# Fitting a Three-Helix Minibinder to a RibD C-Terminal Domain Protein

The target is a RibD C-terminal domain-containing protein from Actinomycetes, and the sequence shown may be only one domain of it. The family takes its name from RibD, an enzyme of riboflavin biosynthesis.

Target sequence: MHKVIVAQFVSLDGVTEDPDGSAGSAHGGWAFRYGPGPVSGDKFGLGSVLDTGVNLFGRTTWELFAGLFATRDDDFSRSLSAMDKLVASRGRPDLARWAHSSLLTGELAATVRERVRRQDVLVTGSGSLVDQLIAQDLVDEFRLLVFPIVLGKGRRIFDAASAPLDRRLVSSEDAGAGVLRQTYERKDA

The binder is a minibinder of 66 residues folded as three helices. Helix 1 includes Glu11, helix 2 includes Phe38, and helix 3 includes Glu51.

Starting binder sequence: SEEEEKDELKEALLSLYPRLEKSKASEEEKRKMMRKIFMALRADDLDILIEAVDKVEDVLEKNANN

In silico complex, binder last:
């Protein structure tokens, strides 16, 4: 019933690294080349997942989002603050900074398998967490924004796969400027 | 309308991006502002977009090359 969902910006050749340029790579900032349409709003079509799911964060991403949104009262910030948040960290972040945040304890895979029994688990960005989920074939749904650029270098989304991951295309829609919004799901038995 | 105003702010943010890249701001400050632009576009919220434009413009003004 519930799903582990990965939402990612990807280049035509599968690169997920530094889409906004904030990591300083020579090939960064590529997501901004196509106007605001593909990168604005609920680009991944997450809908009700944003209401009832849990966001899985690495610590750095969680701290960034908390700093940006936790004390704001606009509709978007209130929606993010109301979502359950699960923070993967070996340290002890100040979870009180952002409502509904809890620490991921124990093994990532075991925690995700248990949590998905009762909530959709959303991962947006966070390449290290995505790699771990892919390596263990834990992703039920990929929501990709595929940008029409070949980067030729950088970390690629599926390099962590240990075997072929056959998937079913759910939808492929024009997101503007040659960017495609694609949803792939697990092939069920 | 609010949607038209948001569209104008989004275009403004994207026009500021190359100026930010070329500015004299530190690499850390540039990266912070780039992340702020990305998060503001994702939020698609008028107040967040206004704040992002103001912050990026402030960085550019403080680092202007006259």
């Amino acid at each position: 019933m519930h799903k582990v969902i990965v939402a990612q910006f990807v280049s035509l050749d599968g690169v997920t690294e530094d889409p906004d340029g904030s990591a300083g790579s020579a090939h960064g900032g590529w997501a901004f080349r196509y106007g605001p349409g593909p990168v604005s709003g609920d680009k991944f079509g997450l809908g009700s997942v944003l209401d009832t799911g849990v966001n899985l964060f690495g610590r750095t991403t969680w701290e960034l989002f908390a700093g940006l949104f936790a004390t704001r009262d606009d509709d978007f910030s209130r929606s993010l603050s109301a979502m359950d948040k699960l923070v993967a960290s070996r340290g002890r972040p100040d979870l009180a900074r952002w409502a509904h945040s809890s620490l991921l304890t124990g093994e990532l895979a075991a925690t995700v398998r248990e949590r998905v029994r009762r909530q959709d688990v959303l991962v947006t960005g966070s390449g290290s967490l995505v790699d771990q989920l892919i390596a263990q074939d834990l992703v039920d749904e990929f929501r990709l924004l595929v940008f029409p650029i070949v980067l030729g270098k950088g970390r690629r989304i599926f390099d962590a796969a240990s075997a072929p991951l056959d998937r079913r295309l759910v939808s492929s829609e024009d997101a503007g400027a040659g960017v495609l919004r694609q949803t792939y799901e697990r092939k069920d038995a | 309308s609010e949607e038209e105003e948001k569209d104008e702010l989004k275009e403004a943010l994207l026009s500021l991006y190359p100026r930010l890249e070329k500015s004299k701001a530190s690499e850390e400050e540039k990266r912070k502002m780039m992340r702020k632009i990305f998060m503001a576009l994702r939020a698609d919220d008028l107040d967040i977009l206004i704040e992002a434009v103001d912050k990026v413009e402030d960085v550019l003004e403080k680092n202007a090359n006259n």

This starting design is rich in charged residues, chiefly glutamate and lysine. How it sits on the target is unclear: the model does not settle on one trustworthy placement, so no contact can be assigned to any side chain yet. It serves as the first baseline, and a mutation is carried forward only when its trial replaces the baseline.

The shifts in binding described here are forecasts from a computational model, as are the structures; none of them has been measured.

## Helix 1 and the middle of helix 2

The first trial is p.Phe38Ile/p.Glu51Ile. If both mutations are made, binding to the target is predicted to be poorer. Position 38 lies on helix 2 and position 51 on helix 3. One change swaps an aromatic side chain for a smaller branched one, and the other swaps a negative charge for a greasy side chain. Neither the baseline nor the variant has a reliable placement, so contacts cannot explain the result or divide it between the two. The starting design remains the baseline.

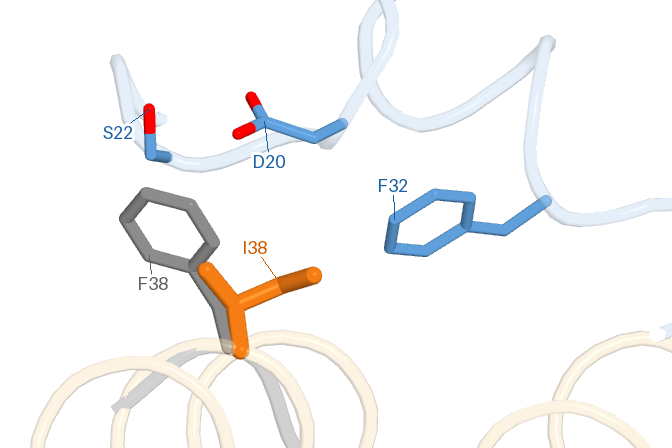
Close-up of p.Phe38Ile, with the old side chain gray, the new one orange and the target's Asp20, Ser22 and Phe32 blue; the old binder is laid onto the new pose. Dashes in these pictures mark polar contacts in a single prediction; the text counts only contacts that most of the models share.

The next trial is p.Glu11Trp, on helix 1. Predicted binding with this mutation improves. Glu11 has no dependable contact in the baseline, whereas Trp11 lies against the target's Gly35 and Pro36. A likely reason is that a broad aromatic side chain suits this uncharged glycine-proline surface better than a negative charge does. Trp11 is carried forward, and with it the model offers a pose in which contacts can be read.

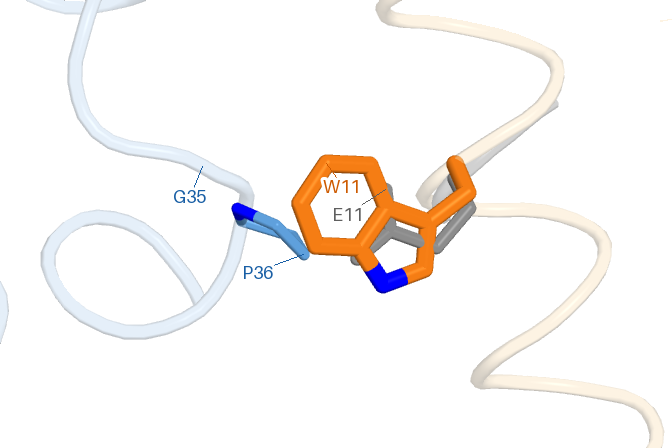
Close-up of p.Glu11Trp beside the target's Gly35 and Pro36.

Position 38 returns in p.Phe38Met. Relative to the baseline, this mutation is predicted to strengthen the association with the target. Phe38 rests against the target's Phe9, Pro19, Asp20, Phe32 and Val39; Met38 keeps only Phe9, Asp20 and Phe32. The shorter contact list does not account for the gain. Perhaps methionine, slimmer and more flexible than phenylalanine, fits among these residues with less strain. Met38 joins the baseline.

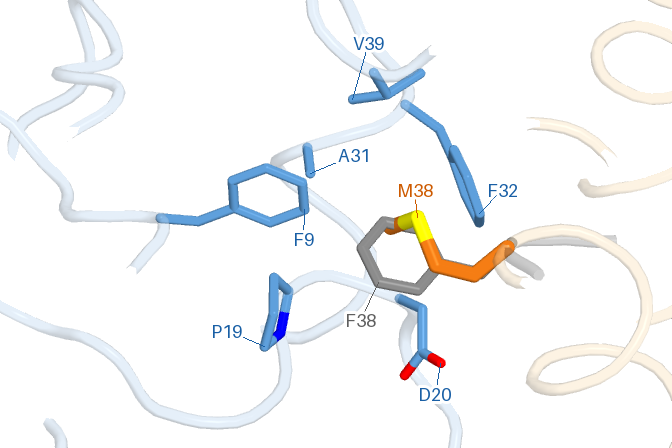
Close-up of p.Phe38Met, with the target's Phe9, Pro19, Asp20, Ala31, Phe32 and Val39.

## Along helix 2

The trial of p.Arg35Asn shortens a side chain on helix 2. For this variant, predicted affinity for the target falls far below the baseline. Arg35 reaches the target's Ser22 and Leu64, while the asparagine variant has no reliable pose. Asparagine is shorter and uncharged, so it probably cannot replace arginine's long reach across these two residues. As the only change made, it bears the predicted loss alone. Arg35 stays.

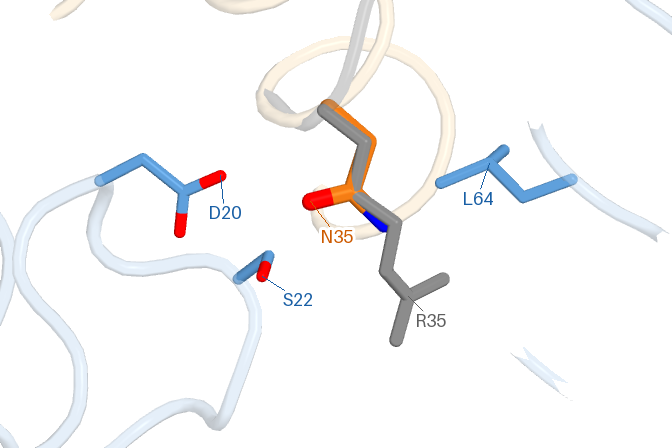
Close-up of p.Arg35Asn, with the variant laid onto the earlier design's pose near the target's Asp20, Ser22 and Leu64.

Four mutations come together in p.Met38Pro/p.Arg42Phe/p.Ala43Met/p.Glu51Asp. If they are made, binding to the target is predicted to be much poorer. In the baseline, Met38 touches the target's Phe9, Asp20 and Phe32. Arg42 lies against Phe65 and makes a backbone-to-backbone hydrogen bond with Gly41, though its positive charge sits close to that of Lys43. Ala43 meets Phe76, and Glu51 forms a salt bridge with Arg72. No reliable contact remains at any of the four positions. Proline tends to disrupt helices, which makes it a plausible culprit, but the trial cannot separate it from its companions. The baseline is unchanged.

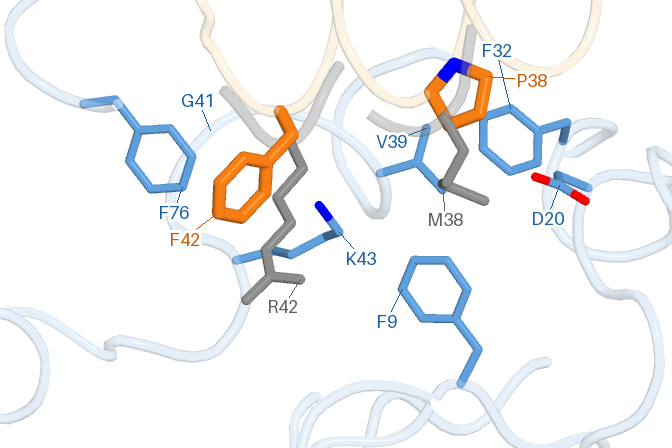
Close-up of p.Arg42Phe and p.Met38Pro, with the target's Phe9, Asp20, Phe32, Val39, Gly41, Lys43 and Phe76.

The trial of p.Lys10Arg/p.Met39Leu makes two conservative swaps, one on helix 1 and one on helix 2. Predicted binding with the pair improves. Lys10 touches the target's Pro36 and Ser40, and Arg10 keeps only Pro36. Leu39 holds the same three neighbors as Met39: Phe65, Leu68 and Phe69. Arg42's backbone hydrogen bond with the target's Gly41 also drops out. Nothing in these contacts explains the gain, and neither mutation can claim it alone. Both are carried forward.

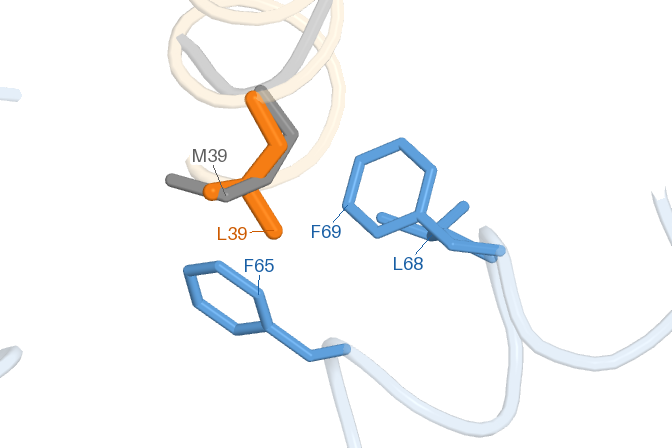
Close-up of p.Met39Leu beside the target's Phe65, Leu68 and Phe69.

## Where helices 1 and 2 meet the target's loops

The trial of p.Leu14Ile/p.Arg31Tyr pairs a subtle change on helix 1 with a drastic one on helix 2. Relative to the baseline, the pair is predicted to weaken the association with the target severely. Leu14 nestles against the target's Phe32, Gly35 and Pro36, and Arg31 lies along Ser22 and Ala23. The variant has no reliable pose. Losing the positive charge at position 31 may matter, but this trial alone cannot say which mutation does the damage. Leu14 and Arg31 stay.

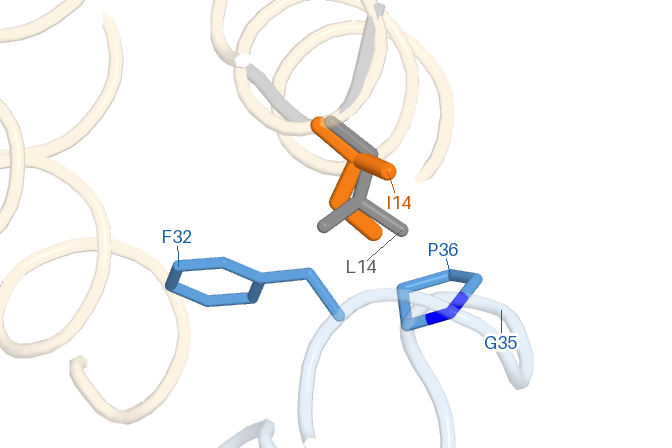
Close-up of p.Leu14Ile, with the variant laid onto the earlier design's pose near the target's Phe32, Gly35 and Pro36.

The same positions change in p.Leu14Asp/p.Arg31Gln. For this variant, predicted affinity for the target again falls far below the baseline. The starting contacts are those just described, and once more the variant has no reliable pose. Aspartate would set a negative charge against the nonpolar Phe32 and Pro36, an unfavorable match, while glutamine gives up arginine's charge. Either could contribute, and the baseline stands.

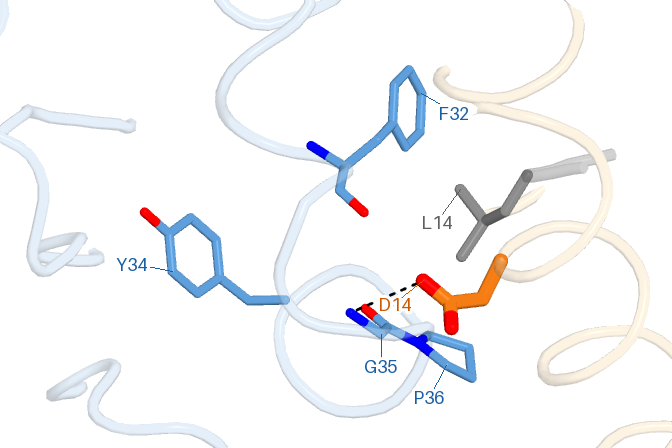
Close-up of p.Leu14Asp, with the target's Phe32, Tyr34, Gly35 and Pro36.

The trial of p.Leu41Val trims one side chain near the end of helix 2. If this mutation is made, binding to the target is predicted to be much poorer. The binder's Leu41 sits against the target's Phe32 and Val39, and its backbone hydrogen-bonds with the backbone of the target's Gly41. With valine, no reliable pose remains. Valine is shorter, so it may fill the space beside Phe32 and Val39 less well. The loss belongs to this mutation alone, and Leu41 is kept.

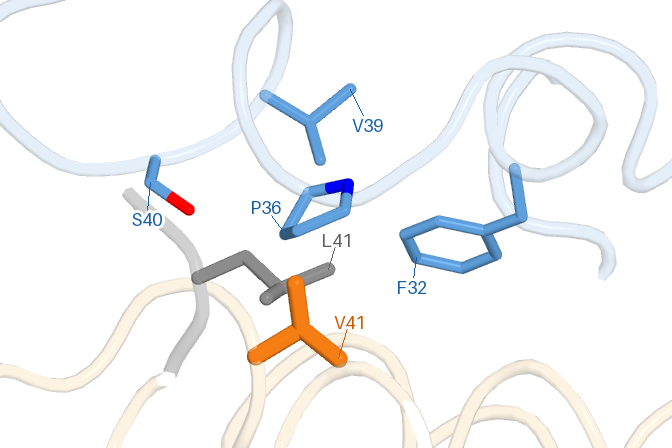
Close-up of p.Leu41Val, with the target's Phe32, Pro36, Val39 and Ser40.

That mutation recurs in p.Leu14Met/p.Met34Lys/p.Leu41Val/p.Ala43Gly. Predicted binding with the four worsens greatly. In the baseline, Leu14 and Leu41 have the neighbors already described, Met34 covers the target's Gly21 and Ser22, and Ala43 touches Phe69 and Phe76. The variant has no reliable contacts at these positions. Valine at 41 may be enough to explain the drop, since it fares much worse on its own, so the other three changes cannot be judged here. None is adopted.

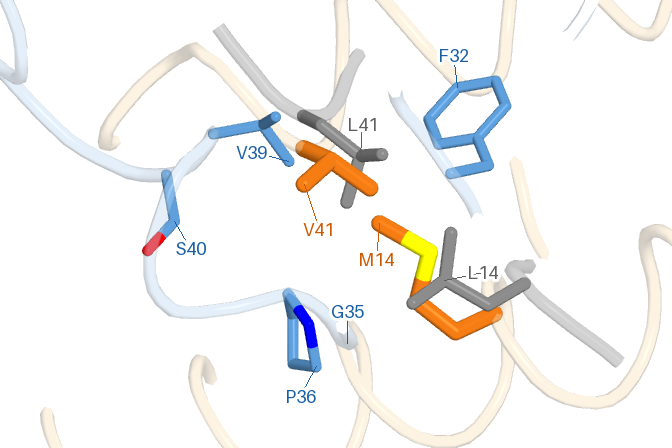
Close-up of p.Leu14Met and p.Leu41Val, with the target's Phe32, Gly35, Pro36, Val39 and Ser40.

Next, p.Leu14Ile is tried alone. Relative to the baseline, it is not predicted to alter the association with the target appreciably. Ile14 meets the same Phe32, Gly35 and Pro36 as Leu14, presumably because the two side chains are similar in size and equally nonpolar. This sheds light on the earlier pair with Arg31Tyr: the tyrosine probably accounts for most of that loss. With no clear gain, Leu14 remains in the baseline.

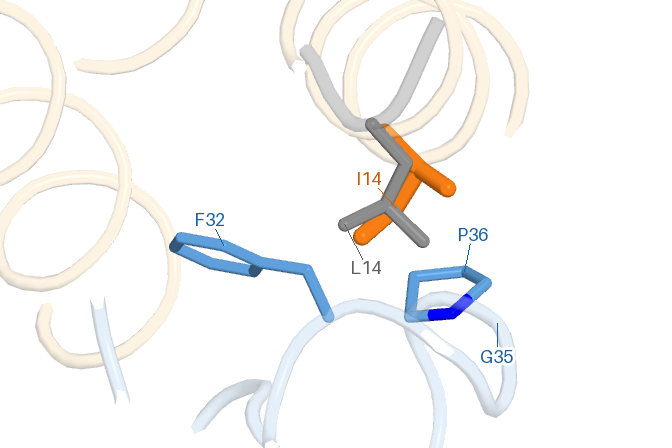
Close-up of p.Leu14Ile alone, with the target's Phe32, Gly35 and Pro36.

## Charges at the rim

The trial of p.Glu21Lys/p.Arg42Gln alters charge on helices 1 and 2. For this variant, predicted affinity for the target rises above the baseline. Glu21 has no lasting contact, and Lys21 only grazes the target's Gly28. Arg42 lies against Phe76 with its positive charge near that of Lys43; Gln42 makes light contact with Val39, Gly41, Lys43, Phe65 and Phe76. Relief of the repulsion at Lys43 is a reasonable explanation, though Glu21Lys may also contribute. Both mutations are carried forward.

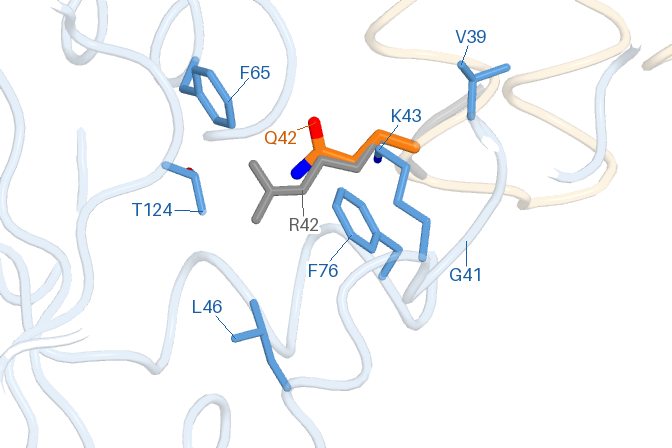
Close-up of p.Arg42Gln, with the target's Val39, Gly41, Lys43, Leu46, Phe65, Phe76 and Thr124.

The trial of p.Arg31Lys/p.Lys55Met joins a charge-preserving swap on helix 2 to a change on helix 3. If both are made, binding to the target is predicted to be comparable. Arg31 spans the target's Ser22, Ala23 and Gly24, while Lys31 holds only Ser22. Position 55 has no lasting contact before or after. Elsewhere, the binder's Lys36 gains contact with Leu68, and Met38 loses Val39. Lysine keeps the positive charge that tyrosine and glutamine lack, which may be why position 31 tolerates it. The baseline keeps Arg31 and Lys55.

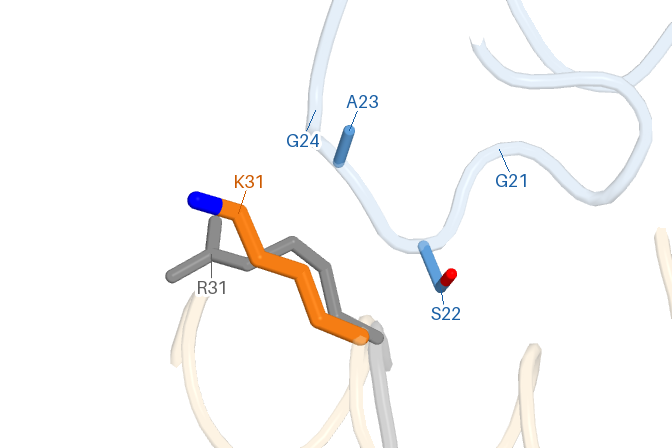
Close-up of p.Arg31Lys, with the target's Gly21, Ser22, Ala23 and Gly24.

Four positions change in p.Lys21Arg/p.Met34Gln/p.Asp44Glu/p.Ile48Val. Predicted binding with this set worsens greatly, even though a pose survives. Arg21 still makes only light contacts, now with the target's Gly21, Ser25 and Gly28. Gln34's side chain hydrogen-bonds to the backbone of Asp20 and Gly21 but loses Met34's contact with Ser22. Glu44 stays against Gly41, as Asp44 does. Val48 keeps Arg72 but gives up Phe69 and Asp74, and the binder's Leu39 loses Leu64. Reduced nonpolar contact may outweigh the added hydrogen bonds, but no single change can be blamed. All four are left out.

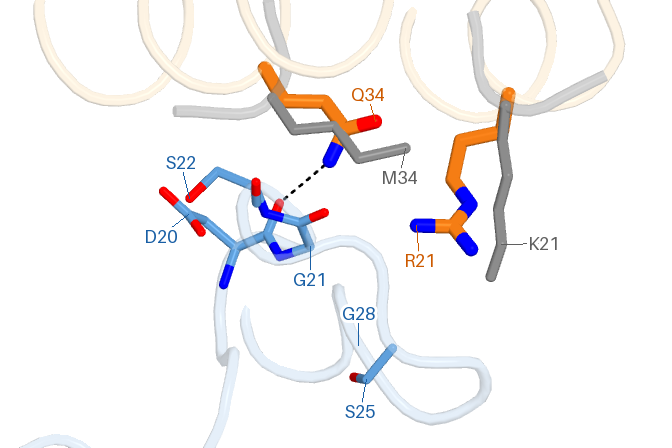
Close-up of p.Met34Gln and p.Lys21Arg, with the target's Asp20, Gly21, Ser22, Ser25 and Gly28.

## Around the target's Phe32

The trial of p.Ile37Tyr enlarges a side chain on helix 2. Relative to the baseline, it is predicted to weaken the association with the target severely. Ile37 sits against the target's Phe32, and the tyrosine variant has no reliable pose. Tyrosine is bulkier and carries a polar hydroxyl, so it may not fit where isoleucine does. Ile37 stays.

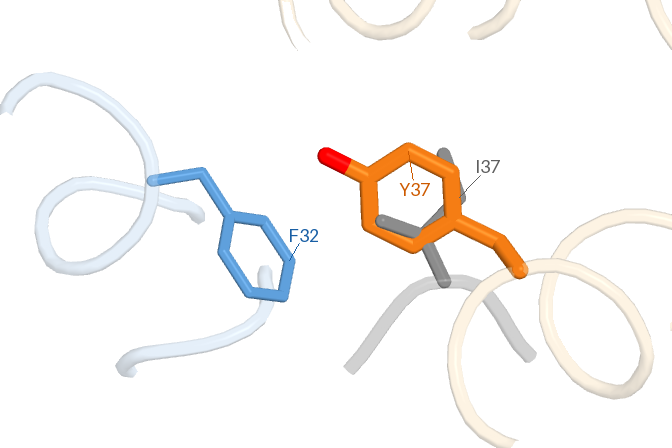
Close-up of p.Ile37Tyr beside the target's Phe32.

The trial of p.Asp7Glu/p.Leu14Ile/p.Arg31Lys/p.Lys36Leu combines two familiar swaps with two new ones. For this variant, predicted affinity for the target rises above the baseline. Position 7 has no lasting contact either way. Ile14 keeps Phe32, Gly35 and Pro36, while Lys31 keeps Ser22 but not Ala23 or Gly24. Leu36, like Lys36, only brushes Leu68, and Tyr17 loses a side-chain hydrogen bond to the backbone of Asp20. The contacts do not explain the gain. A nonpolar leucine near Leu68 may help, but no variant isolates it. All four mutations are carried forward.

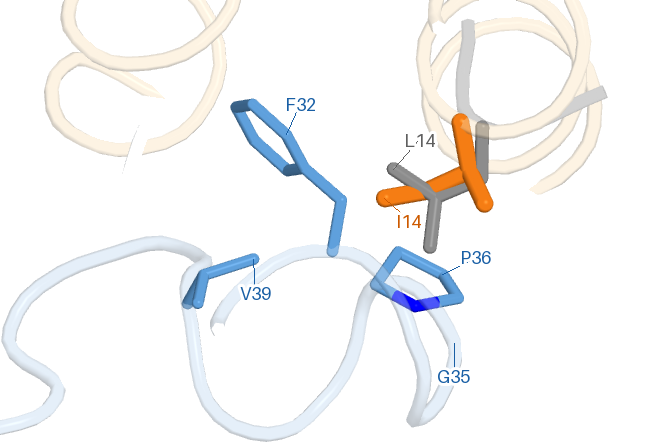
Close-up of p.Leu14Ile in the four-mutation variant, with the target's Phe32, Gly35, Pro36 and Val39.

## The complete interface

This last variant is the best design overall. It is predicted to bind far better than the starting design, and its modeled pose is a confident one.

Final binder sequence: SEEEEKEELRWALISLYPRLKKSKASEEEKKKMMRLIMLALQADDLDILIEAVDKVEDVLEKNANN

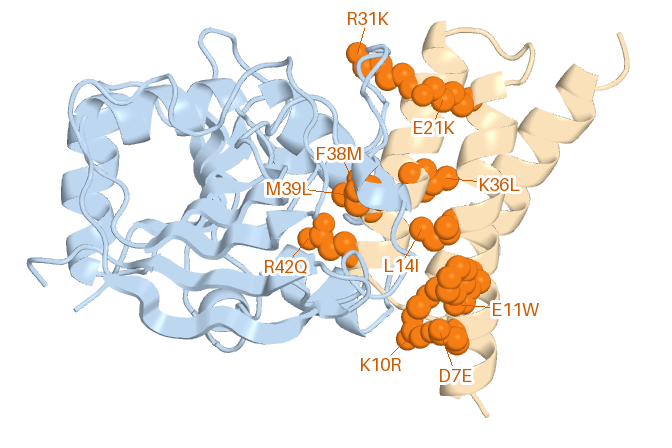
The whole final complex, with the target pale blue, the binder pale orange and the side chains that differ from the start shown as orange spheres.

## What this target wants from a binder

The predictions favor a largely nonpolar surface built from helices 1 and 2, with a few well-placed charges. On helix 1, they favor a broad aromatic at position 11 against the target's Gly35 and Pro36, and leucine or isoleucine at 14 beside Phe32. Aspartate at 14 appears only in a pair that fares much worse.

On helix 2, position 31 favors a positive charge near Ser22: lysine is tolerated, while the variants with tyrosine or glutamine fall sharply. Position 35 favors arginine over asparagine. Isoleucine at 37 and leucine at 41 are preferred to tyrosine and valine respectively, each tested alone. Methionine at 38 is favored over phenylalanine. Leucine at 39 suits the patch of Phe65, Leu68 and Phe69, though its gain is shared with Lys10Arg.

Other lessons are less certain because mutations came together. Near Lys43, uncharged glutamine at 42 looks preferable to arginine. Methionine at 34, alanine at 43, isoleucine at 48 and glutamate at 51, which pairs with Arg72, are best kept, since every replacement tried there belongs to a losing group. The binder's Asp45 sits close to the target's Asp74, a like-charge clash that no trial addresses. Overall, the predictions advise against putting negative charge beside Phe32 and Pro36, shortening the side chains that reach the target, or adding bulk beside Phe32.